The target is the catalytic subunit of molybdopterin synthase, an enzyme that helps build the molybdenum cofactor. The site considered here spans strands, helices and loops, and presents a mixture of aromatic, aliphatic and charged side chains. The binder is a 67-residue miniprotein with three helices and a C-terminal tail.

Target sequence: MTDIVELSNEKLNVEDVSKSVTLPNCGAVSLFIGTTRDHFDGKEVLSLQYEAYHTMAKKKMFEICQDIRNKWNVGKIALVHRLGEVPVAEASVIIAISSEHRKESLEAVQYAINTLKAVVPIWKKELYRNSSPEWKENTEYFWKKEGCCNFKML

Starting binder sequence: EKARLRDFINAVFDYMEREHPENRALIEFARRVYGEVSSAETLRHLLSALRVLARQMAAPGGPVTPQ

In silico complex, binder last:
């Protein structure tokens, strides 16, 4: 039985994630859906842009699944996080966990989201209503000046 | 190769701290992640992620924060 860990640049589908953890011997599926709010510190937010250190993020997310199984008897676990731009009211993260009875999956979902936010290297940037999109050359100058552009990475 | 990668990564951290102090919480988180990385392969992947992070910090909009 394989746990599901996904970083996706596409819109998340709650029904698909819920179905992915549904098992005939489990009478509960518990879900957490994180969505983009329209405000932060009194400012109007249009969207959040999510990026990640992919390999470490997936490693940490699989470790969360293993921690959950050490603590609770659960069916399947899905941890799915969207990357890129997530508009207001769209989901940035879906956690779905099945269990025989509701207590195990409810508690495991709470642990999963709290731990994901604490240890998984995913970060976000708020995009505000009146922000002007503009490419910044200073970052590329830094990379060129320090010789970063000559490195065989990317 | 690892020593060169580490020198480069540390220069990126110093740059971000100097040019983007408003993003301190995320820079500190990224330094903790760096402390867990030891192979040349994972250091290369971290440097790639830091380049993306630096571009986000330079772009218009709000601060870049841990999720």
């Amino acid at each position: 039985m394989t746990d599901i860990v996904e970083l996706s640049n596409e819109k998340l589908n709650v029904e698909d994630v819920s179905k992915s953890v549904t098992l005939p011997n489990c009478g509960a599926v518990s879900l957490f859906i994180g969505t983009t709010r329209d405000h932060f510190d009194g400012k109007e937010v249009l969207s959040l842009q999510y990026e990640a250190y992919h390999t470490m993020a997936k490693k940490k997310m699989f470790e969360i699944c293993q921690d959950i199984r050490n603590k609770w008897n659960v069916g399947k676990i899905a941890l799915v996080h969207r990357l890129g731009e997530v508009p207001v009211a769209e989901a940035s993260v879906i956690i779905a966990i099945s269990s025989e009875h509701r207590k195990e999956s409810l508690e495991a979902v709470q642990y999963a989201i709290n731990t994901l936010k604490a240890v998984v290297p995913i970060w976000k940037k708020e995009l505000y209503r009146n922000s002007s999109p503009e490419w910044k050359e200073n970052t590329e100058y830094f990379w060129k000046k320090e010789g970063c552009c000559n490195f065989k990475m990317l | 190769e690892k020593a060169r990668l580490r020198d480069f990564i540390n220069a990126v951290f110093d740059y971000m701290e100097r040019e983007h102090p408003e993003n301190r919480a995320l820079i500190e988180f990224a330094r903790r992640v760096y402390g867990e990385v030891s192979s040349a392969e994972t250091l290369r992947h971290l440097l790639s992620a830091l380049r993306v992070l630096a571009r986000q910090m330079a772009a218009p909009g709000g601060p870049v924060t841990p999720q």

Every structure and binding outcome below comes from computation rather than experiment. Each step is compared with the current lead, which at first is the starting binder.

## Step 1: Position 42

Introducing p.Thr42Ile into the binder lowers its predicted affinity. Thr42, near the start of helix 3, hydrogen-bonds through its backbone to target Tyr53. Isoleucine has the same backbone, but the variant cannot be placed reliably, so contacts do not explain the loss. The current lead stands.

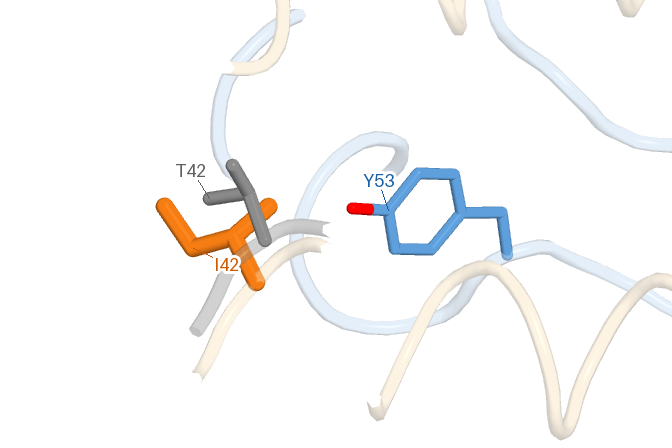
The site of p.Thr42Ile beside target Tyr53, with the old side chain gray, the new one orange and the target blue. Here and below, any dashes link polar atoms that lie close in one sampled model; a bond that most other predictions lack is treated as absent in the text.

## Step 2: Position 8

When p.Phe8Glu is introduced, predicted binding holds steady. Phe8 in helix 1 rests against target Glu146, Gly147, Cys148 and Phe151, whereas glutamate finds no lasting partner. Other helix contacts lapse as the binder's tail gains contact with target Trp135. The phenylalanine appears dispensable, but the mutation is not adopted.

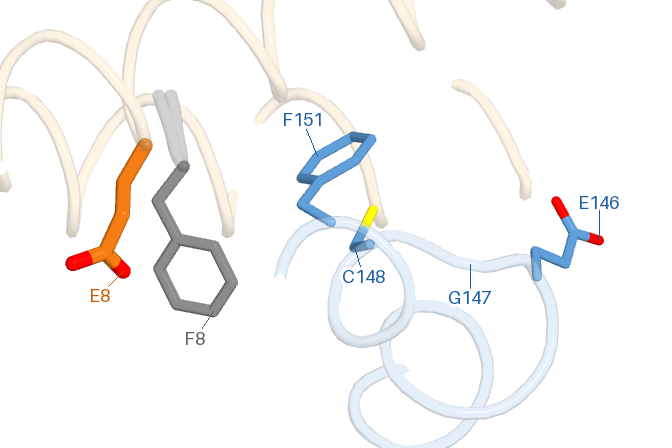
The site of p.Phe8Glu with target Glu146, Gly147, Cys148 and Phe151.

## Step 3: Position 61

The status of p.Gly61Asp is that predicted affinity is retained. Gly61 in the tail only grazes target Lys125, Glu126, Tyr128 and Ser131. Aspartate makes no stable contact, and the binder takes a different pose. The current lead is unchanged.

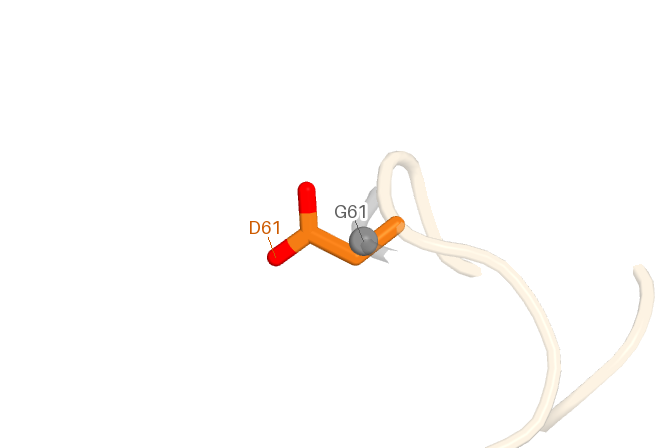
The site of p.Gly61Asp, with the old binder superimposed on the new pose.

## Step 4: Positions 4, 55 and 64

The consequence of p.Arg4Met/p.Arg55Trp/p.Val64Ser is greatly weakened predicted binding. In the current lead, Arg4 touches target Phe151, Arg55 forms a salt bridge with target Glu140, and Val64 lies against target Trp123 and Lys125. Tryptophan cannot make that bridge, and serine offers less nonpolar surface, but their effects cannot be separated. The variant has no dependable pose and is dropped.

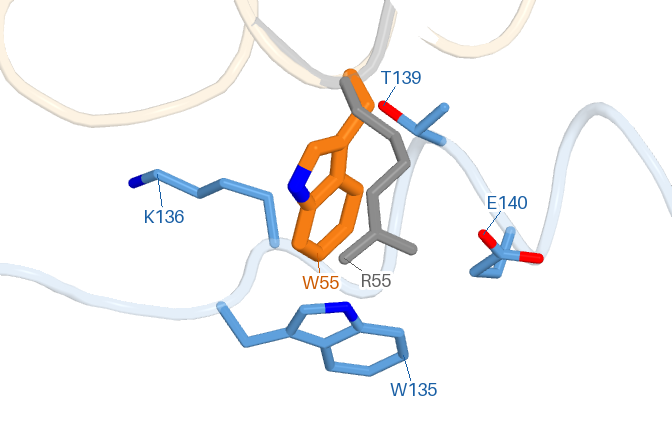
The p.Arg55Trp mutation overlaid on the earlier pose, with target Trp135, Lys136, Thr139 and Glu140.

## Step 5: Position 15

In short, p.Tyr15Glu is expected to worsen binding. Tyr15 in helix 1 contacts target Phe142, and a charged carboxylate plausibly suits that environment less than an aromatic ring does. The variant's placement is too uncertain to confirm this, and it is set aside.

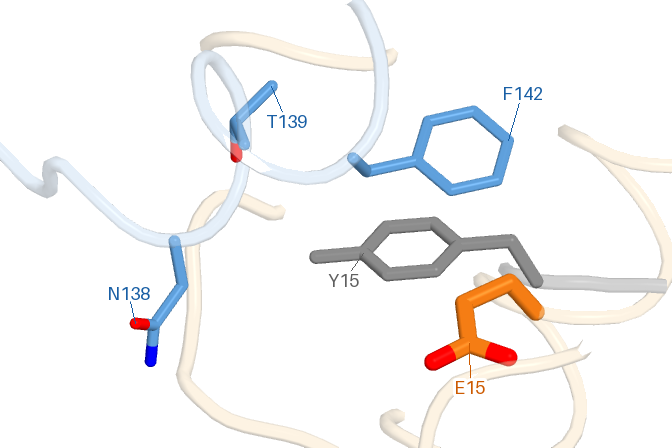
The p.Tyr15Glu mutation overlaid on the earlier pose, with target Asn138, Thr139 and Phe142.

## Step 6: Positions 11, 29 and 37

The binder receives p.Ala11Tyr/p.Phe29Asn/p.Val37Ala, and the predicted outcome is a decline. Ala11 skims target Phe142, Phe29 covers target Val119, Val120 and Pro121, and Val37 meets target Tyr53. Either added bulk or lost hydrophobic packing could be responsible, and no reliable pose distinguishes them. The current lead remains.

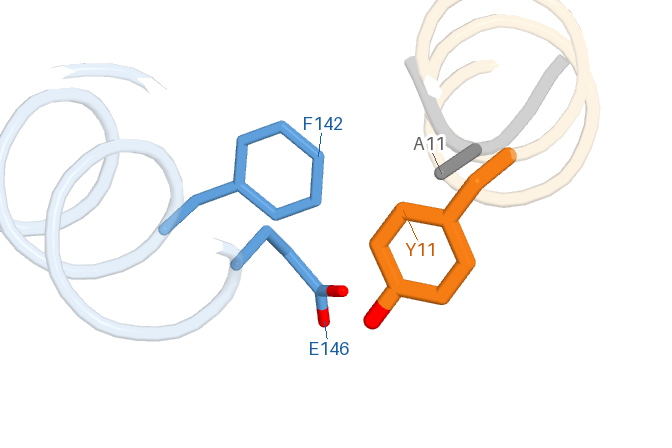
The p.Ala11Tyr mutation overlaid on the earlier pose, with target Phe142 and Glu146.

## Step 7: Positions 15, 51 and 66

Introducing p.Tyr15Leu/p.Arg51Pro/p.Pro66Asp sharply lowers predicted affinity. Beforehand, Tyr15 touches target Phe142, Arg51 leans on target Trp143, and the Pro66 backbone hydrogen-bonds to target Lys124. Proline may disrupt helix 3, although it is not tested alone. The variant cannot be positioned with confidence and is discarded.

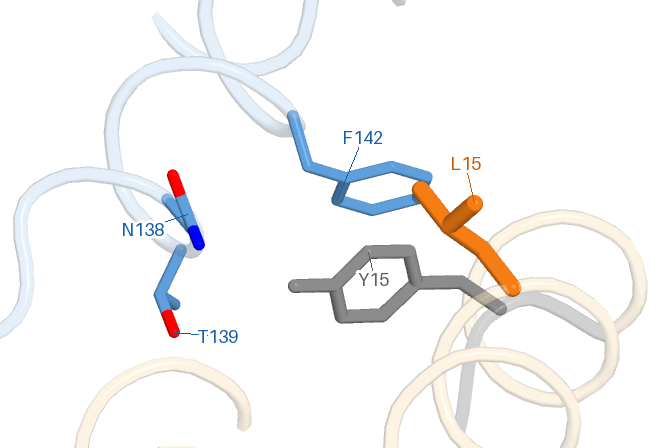
The p.Tyr15Leu mutation overlaid on the earlier pose, with target Asn138, Thr139 and Phe142.

## Step 8: Position 65

When p.Thr65Arg is introduced, modelled binding holds steady. This tail position keeps its backbone hydrogen bond with target Lys124 but loses its side-chain bond. Arginine reaches target Phe40 and forms a salt bridge with target Glu126, gains perhaps offset by repulsion from the nearby lysine. Threonine stays.

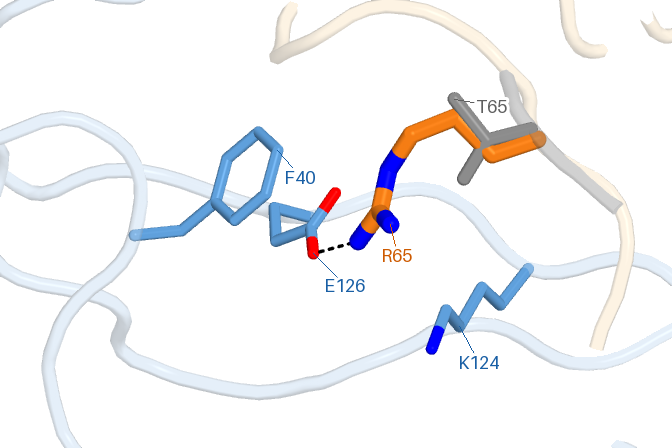
The site of p.Thr65Arg with target Phe40, Lys124 and Glu126.

## Step 9: Positions 8, 15 and 67

With p.Phe8Met/p.Tyr15Met/p.Gln67Val, predicted affinity is diminished. Helix 1 loses the rings facing target Phe151 and Phe142. The terminal Gln67 nestles against target Tyr50, His81 and Ile122, and valine cannot reproduce its side-chain hydrogen bond to the histidine. Both the new pose and the mutation responsible are uncertain, and none is kept.

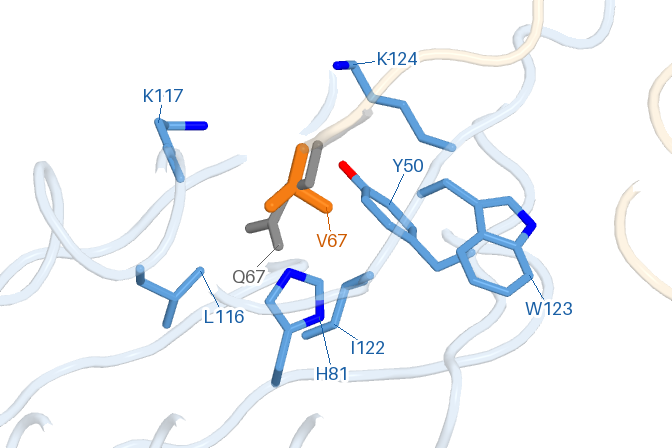
The site of p.Gln67Val with target residues including Tyr50, His81 and Ile122.

## Step 10: Positions 51, 54 and 64

The consequence of p.Arg51Lys/p.Ala54Leu/p.Val64Leu is weakened predicted binding. Arg51 contacts target Trp143, Ala54 just reaches target Thr139, and Val64 sits against target Trp123 and Lys125. The larger leucines may fit poorly, but without a trustworthy pose this is conjecture. The current lead stands.

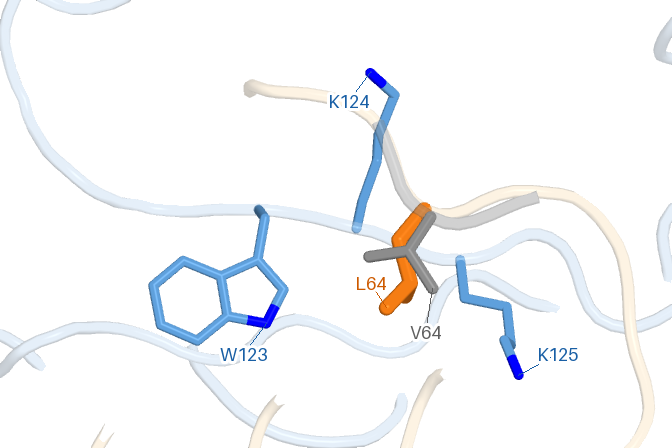
The site of p.Val64Leu with target Trp123, Lys124 and Lys125.

## Step 11: Positions 4, 15 and 29

Put briefly, p.Arg4Lys/p.Tyr15Ala/p.Phe29His is expected to bind far worse. Arg4 originally meets target Phe151, Tyr15 meets target Phe142, and Phe29 covers target Val119 to Pro121. Removing one ring and making another more polar may cost hydrophobic contact, though no reliable pose emerges. The variant is dropped.

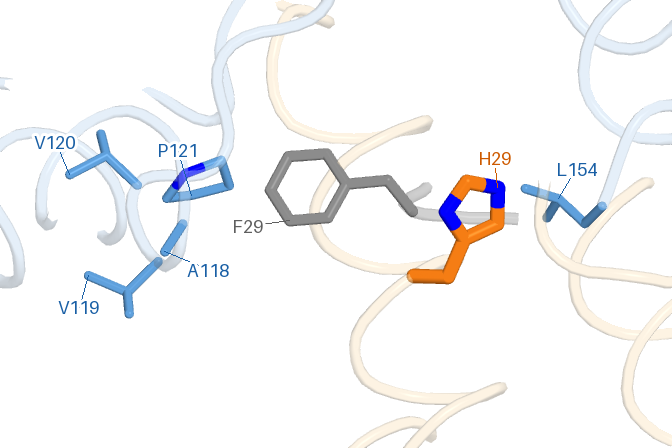
The site of p.Phe29His with target Ala118 to Pro121 and Leu154.

## Step 12: Position 42

The binder receives p.Thr42Asp, and the predicted outcome is a large improvement. The backbone hydrogen bond to target Tyr53 persists. Elsewhere, binder Pro60 gains contact with target Trp135, while binder Val12 leaves target Phe142 and binder Arg55 loses its salt bridge.

These shifts do not readily explain the gain. Aspartate often stabilizes the beginning of a helix, whereas isoleucine does not, an interpretation that fits both mutations here. This variant becomes the current lead.

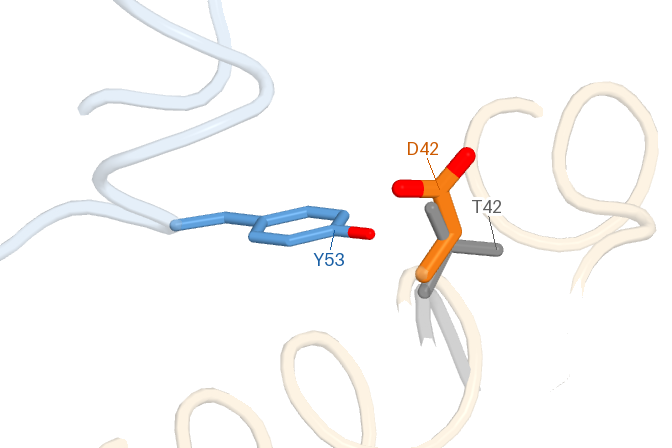
The site of p.Thr42Asp beside target Tyr53.

## Step 13: Position 26

Introducing p.Leu26Val raises predicted affinity. Both residues contact target Trp123 from helix 2, and binder Ala59 now touches target Trp135. The shorter side chain may let the binder settle more comfortably while preserving nonpolar contact. The mutation is carried forward.

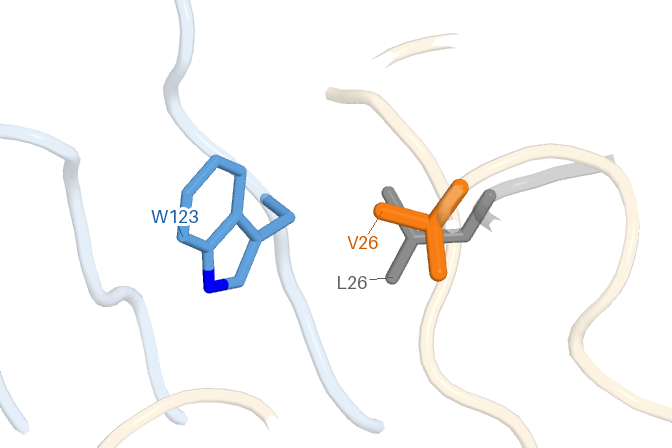
The site of p.Leu26Val beside target Trp123.

## Step 14: Position 56

When p.Gln56Met is introduced, predicted binding holds steady. Gln56 in helix 3 hydrogen-bonds to target Trp123 and the backbone of target Gln49. Methionine gives up these bonds and lies against target Glu51, Trp123 and Lys124, keeping the backbone bond to target Lys125. Nonpolar packing seems to compensate for the polar contacts, and the current lead is unchanged.

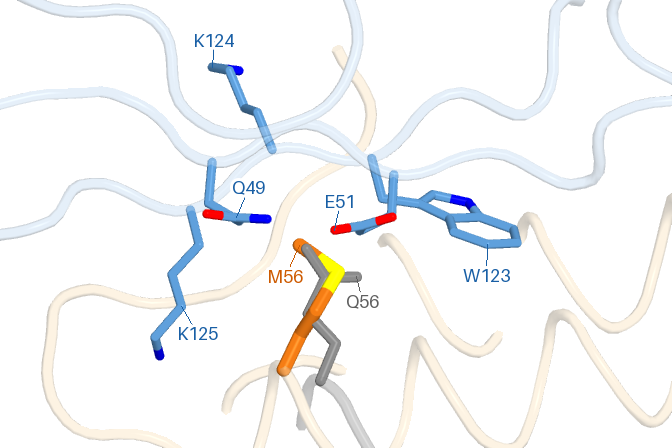
The site of p.Gln56Met with target Gln49, Glu51 and Trp123 to Lys125.

## Step 15: Positions 8, 30 and 56

With p.Phe8Glu/p.Ala30Met/p.Gln56Met, predicted affinity improves over the current lead. Position 8 has no lasting contact before or after. Ala30 in helix 2 also has none, but Met30 reaches target Tyr53, Pro121 and Trp123. Met56 again trades hydrogen bonds for packing, now against target Gln49, Glu51, Trp123 and Trp135.

A flexible, nonpolar methionine at position 30 plausibly suits the surrounding rings, and the other mutations are individually neutral in earlier steps. However, p.Ala30Met is never tested alone, so the gain belongs to the combination. All three are carried forward.

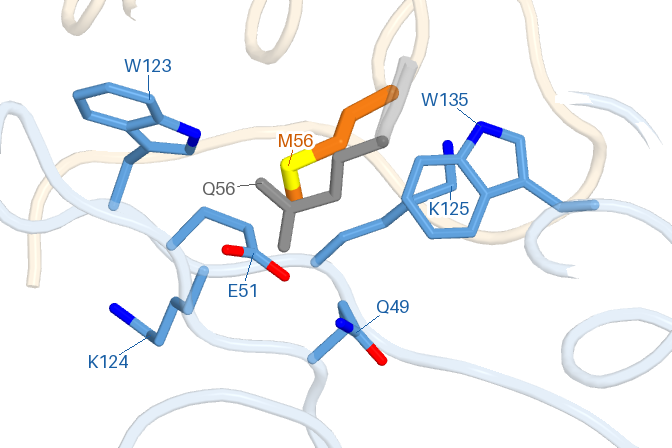
The site of p.Gln56Met with target residues including Gln49, Glu51, Trp123 and Trp135.

## Step 16: Position 49

The consequence of p.Ala49Leu is greatly weakened predicted binding. Like alanine, leucine contacts target Tyr53 from helix 3. However, binder Met30 loses target Tyr53 and Pro121, and binder His45 loses target Thr55. The extra bulk probably displaces neighbouring contacts, and alanine is retained.

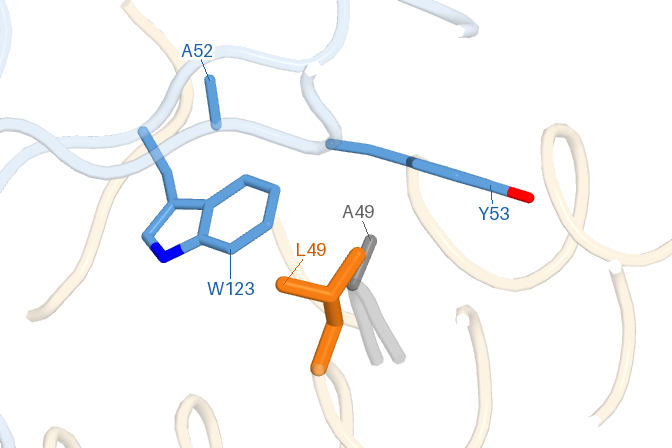
The site of p.Ala49Leu with target Ala52, Tyr53 and Trp123.

## Step 17: Positions 29, 60 and 65

In short, p.Phe29Arg/p.Pro60Gly/p.Thr65Arg is expected to bind much worse. Arg29 exchanges packing over target Val119 to Pro121 for hydrogen bonds to the target backbone at Lys117, Ala118 and Val120. Gly60 makes a backbone bond to target Lys125, which proline only brushes, and Arg65 behaves as in step 8. Binder Val37 also loses target Tyr53. Lost hydrophobic cover and a more flexible tail may outweigh the new bonds, but neither is isolated. The variant is dropped.

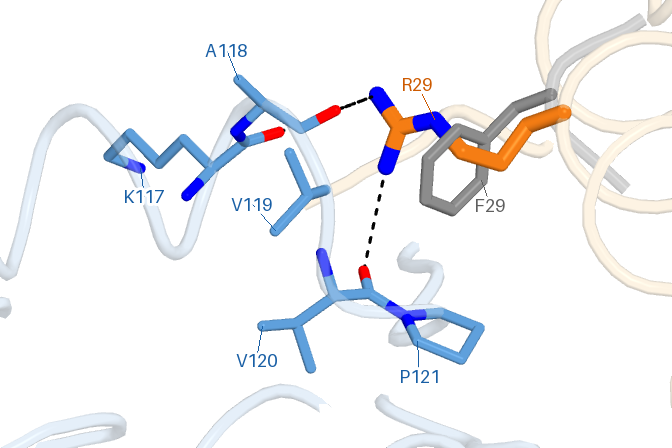
The site of p.Phe29Arg with target Lys117 to Pro121.

## Step 18: Position 15

The binder receives p.Tyr15Phe, and the predicted outcome is essentially no change. Tyr15 now touches target Leu154, while phenylalanine has no steady partner. Together with step 5, this suggests that an uncharged ring matters more than the hydroxyl. Tyrosine stays.

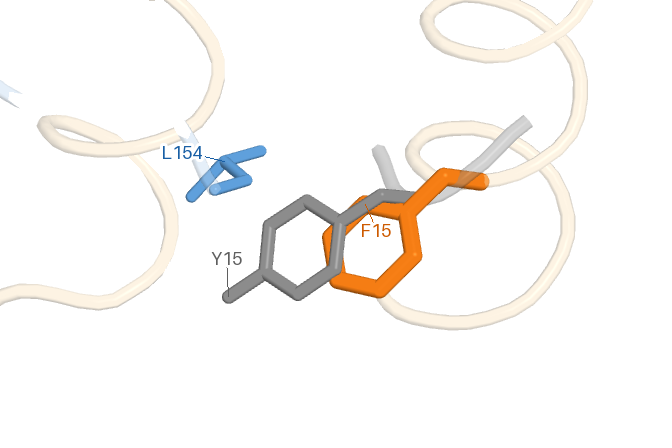
The site of p.Tyr15Phe beside target Leu154.

## The resulting design

The best design is that of step 15, which carries p.Phe8Glu/p.Leu26Val/p.Ala30Met/p.Thr42Asp/p.Gln56Met. Its predicted binding is far better than that of the starting binder, and its interface is modelled with confidence.

Final binder sequence: EKARLRDEINAVFDYMEREHPENRAVIEFMRRVYGEVSSAEDLRHLLSALRVLARMMAAPGGPVTPQ

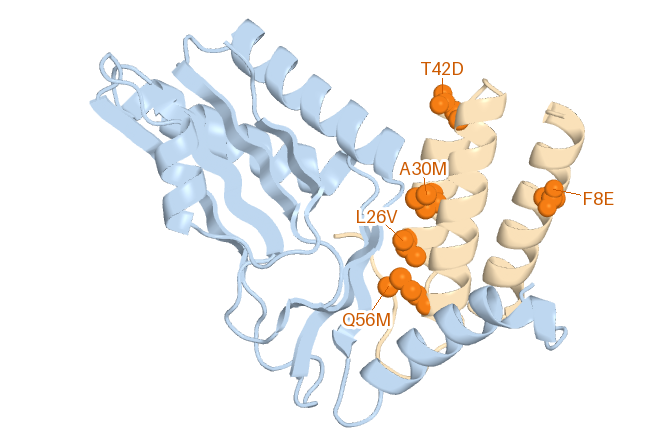
The final complex, with the target pale blue, the binder pale orange and the side chains that differ from the start as orange spheres.

The predictions favor a closely fitted nonpolar surface around target Tyr53, Trp123 and Val119 to Pro121. The binder supplies it with a compact Val26, an aromatic Phe29, a long Met30 and a small Ala49, supported by Val33, Val37, Leu46 and Leu53. Aspartate is preferred at binder position 42, while position 56 accepts glutamine or methionine. In the tail, Gly62, Thr65 and Gln67 pair backbone to backbone with target Glu126, Lys124 and Ile122, and binder Val64 adds nonpolar contact.

Binder positions 8, 61 and 65 each tolerate a charged replacement without predicted gain. The predictions disfavor isoleucine at 42, glutamate at 15 and especially the bulk of leucine at 49. Every combination that replaces binder Phe29 or Val64 also fares worse, so both are prudent to keep, although neither is tested alone.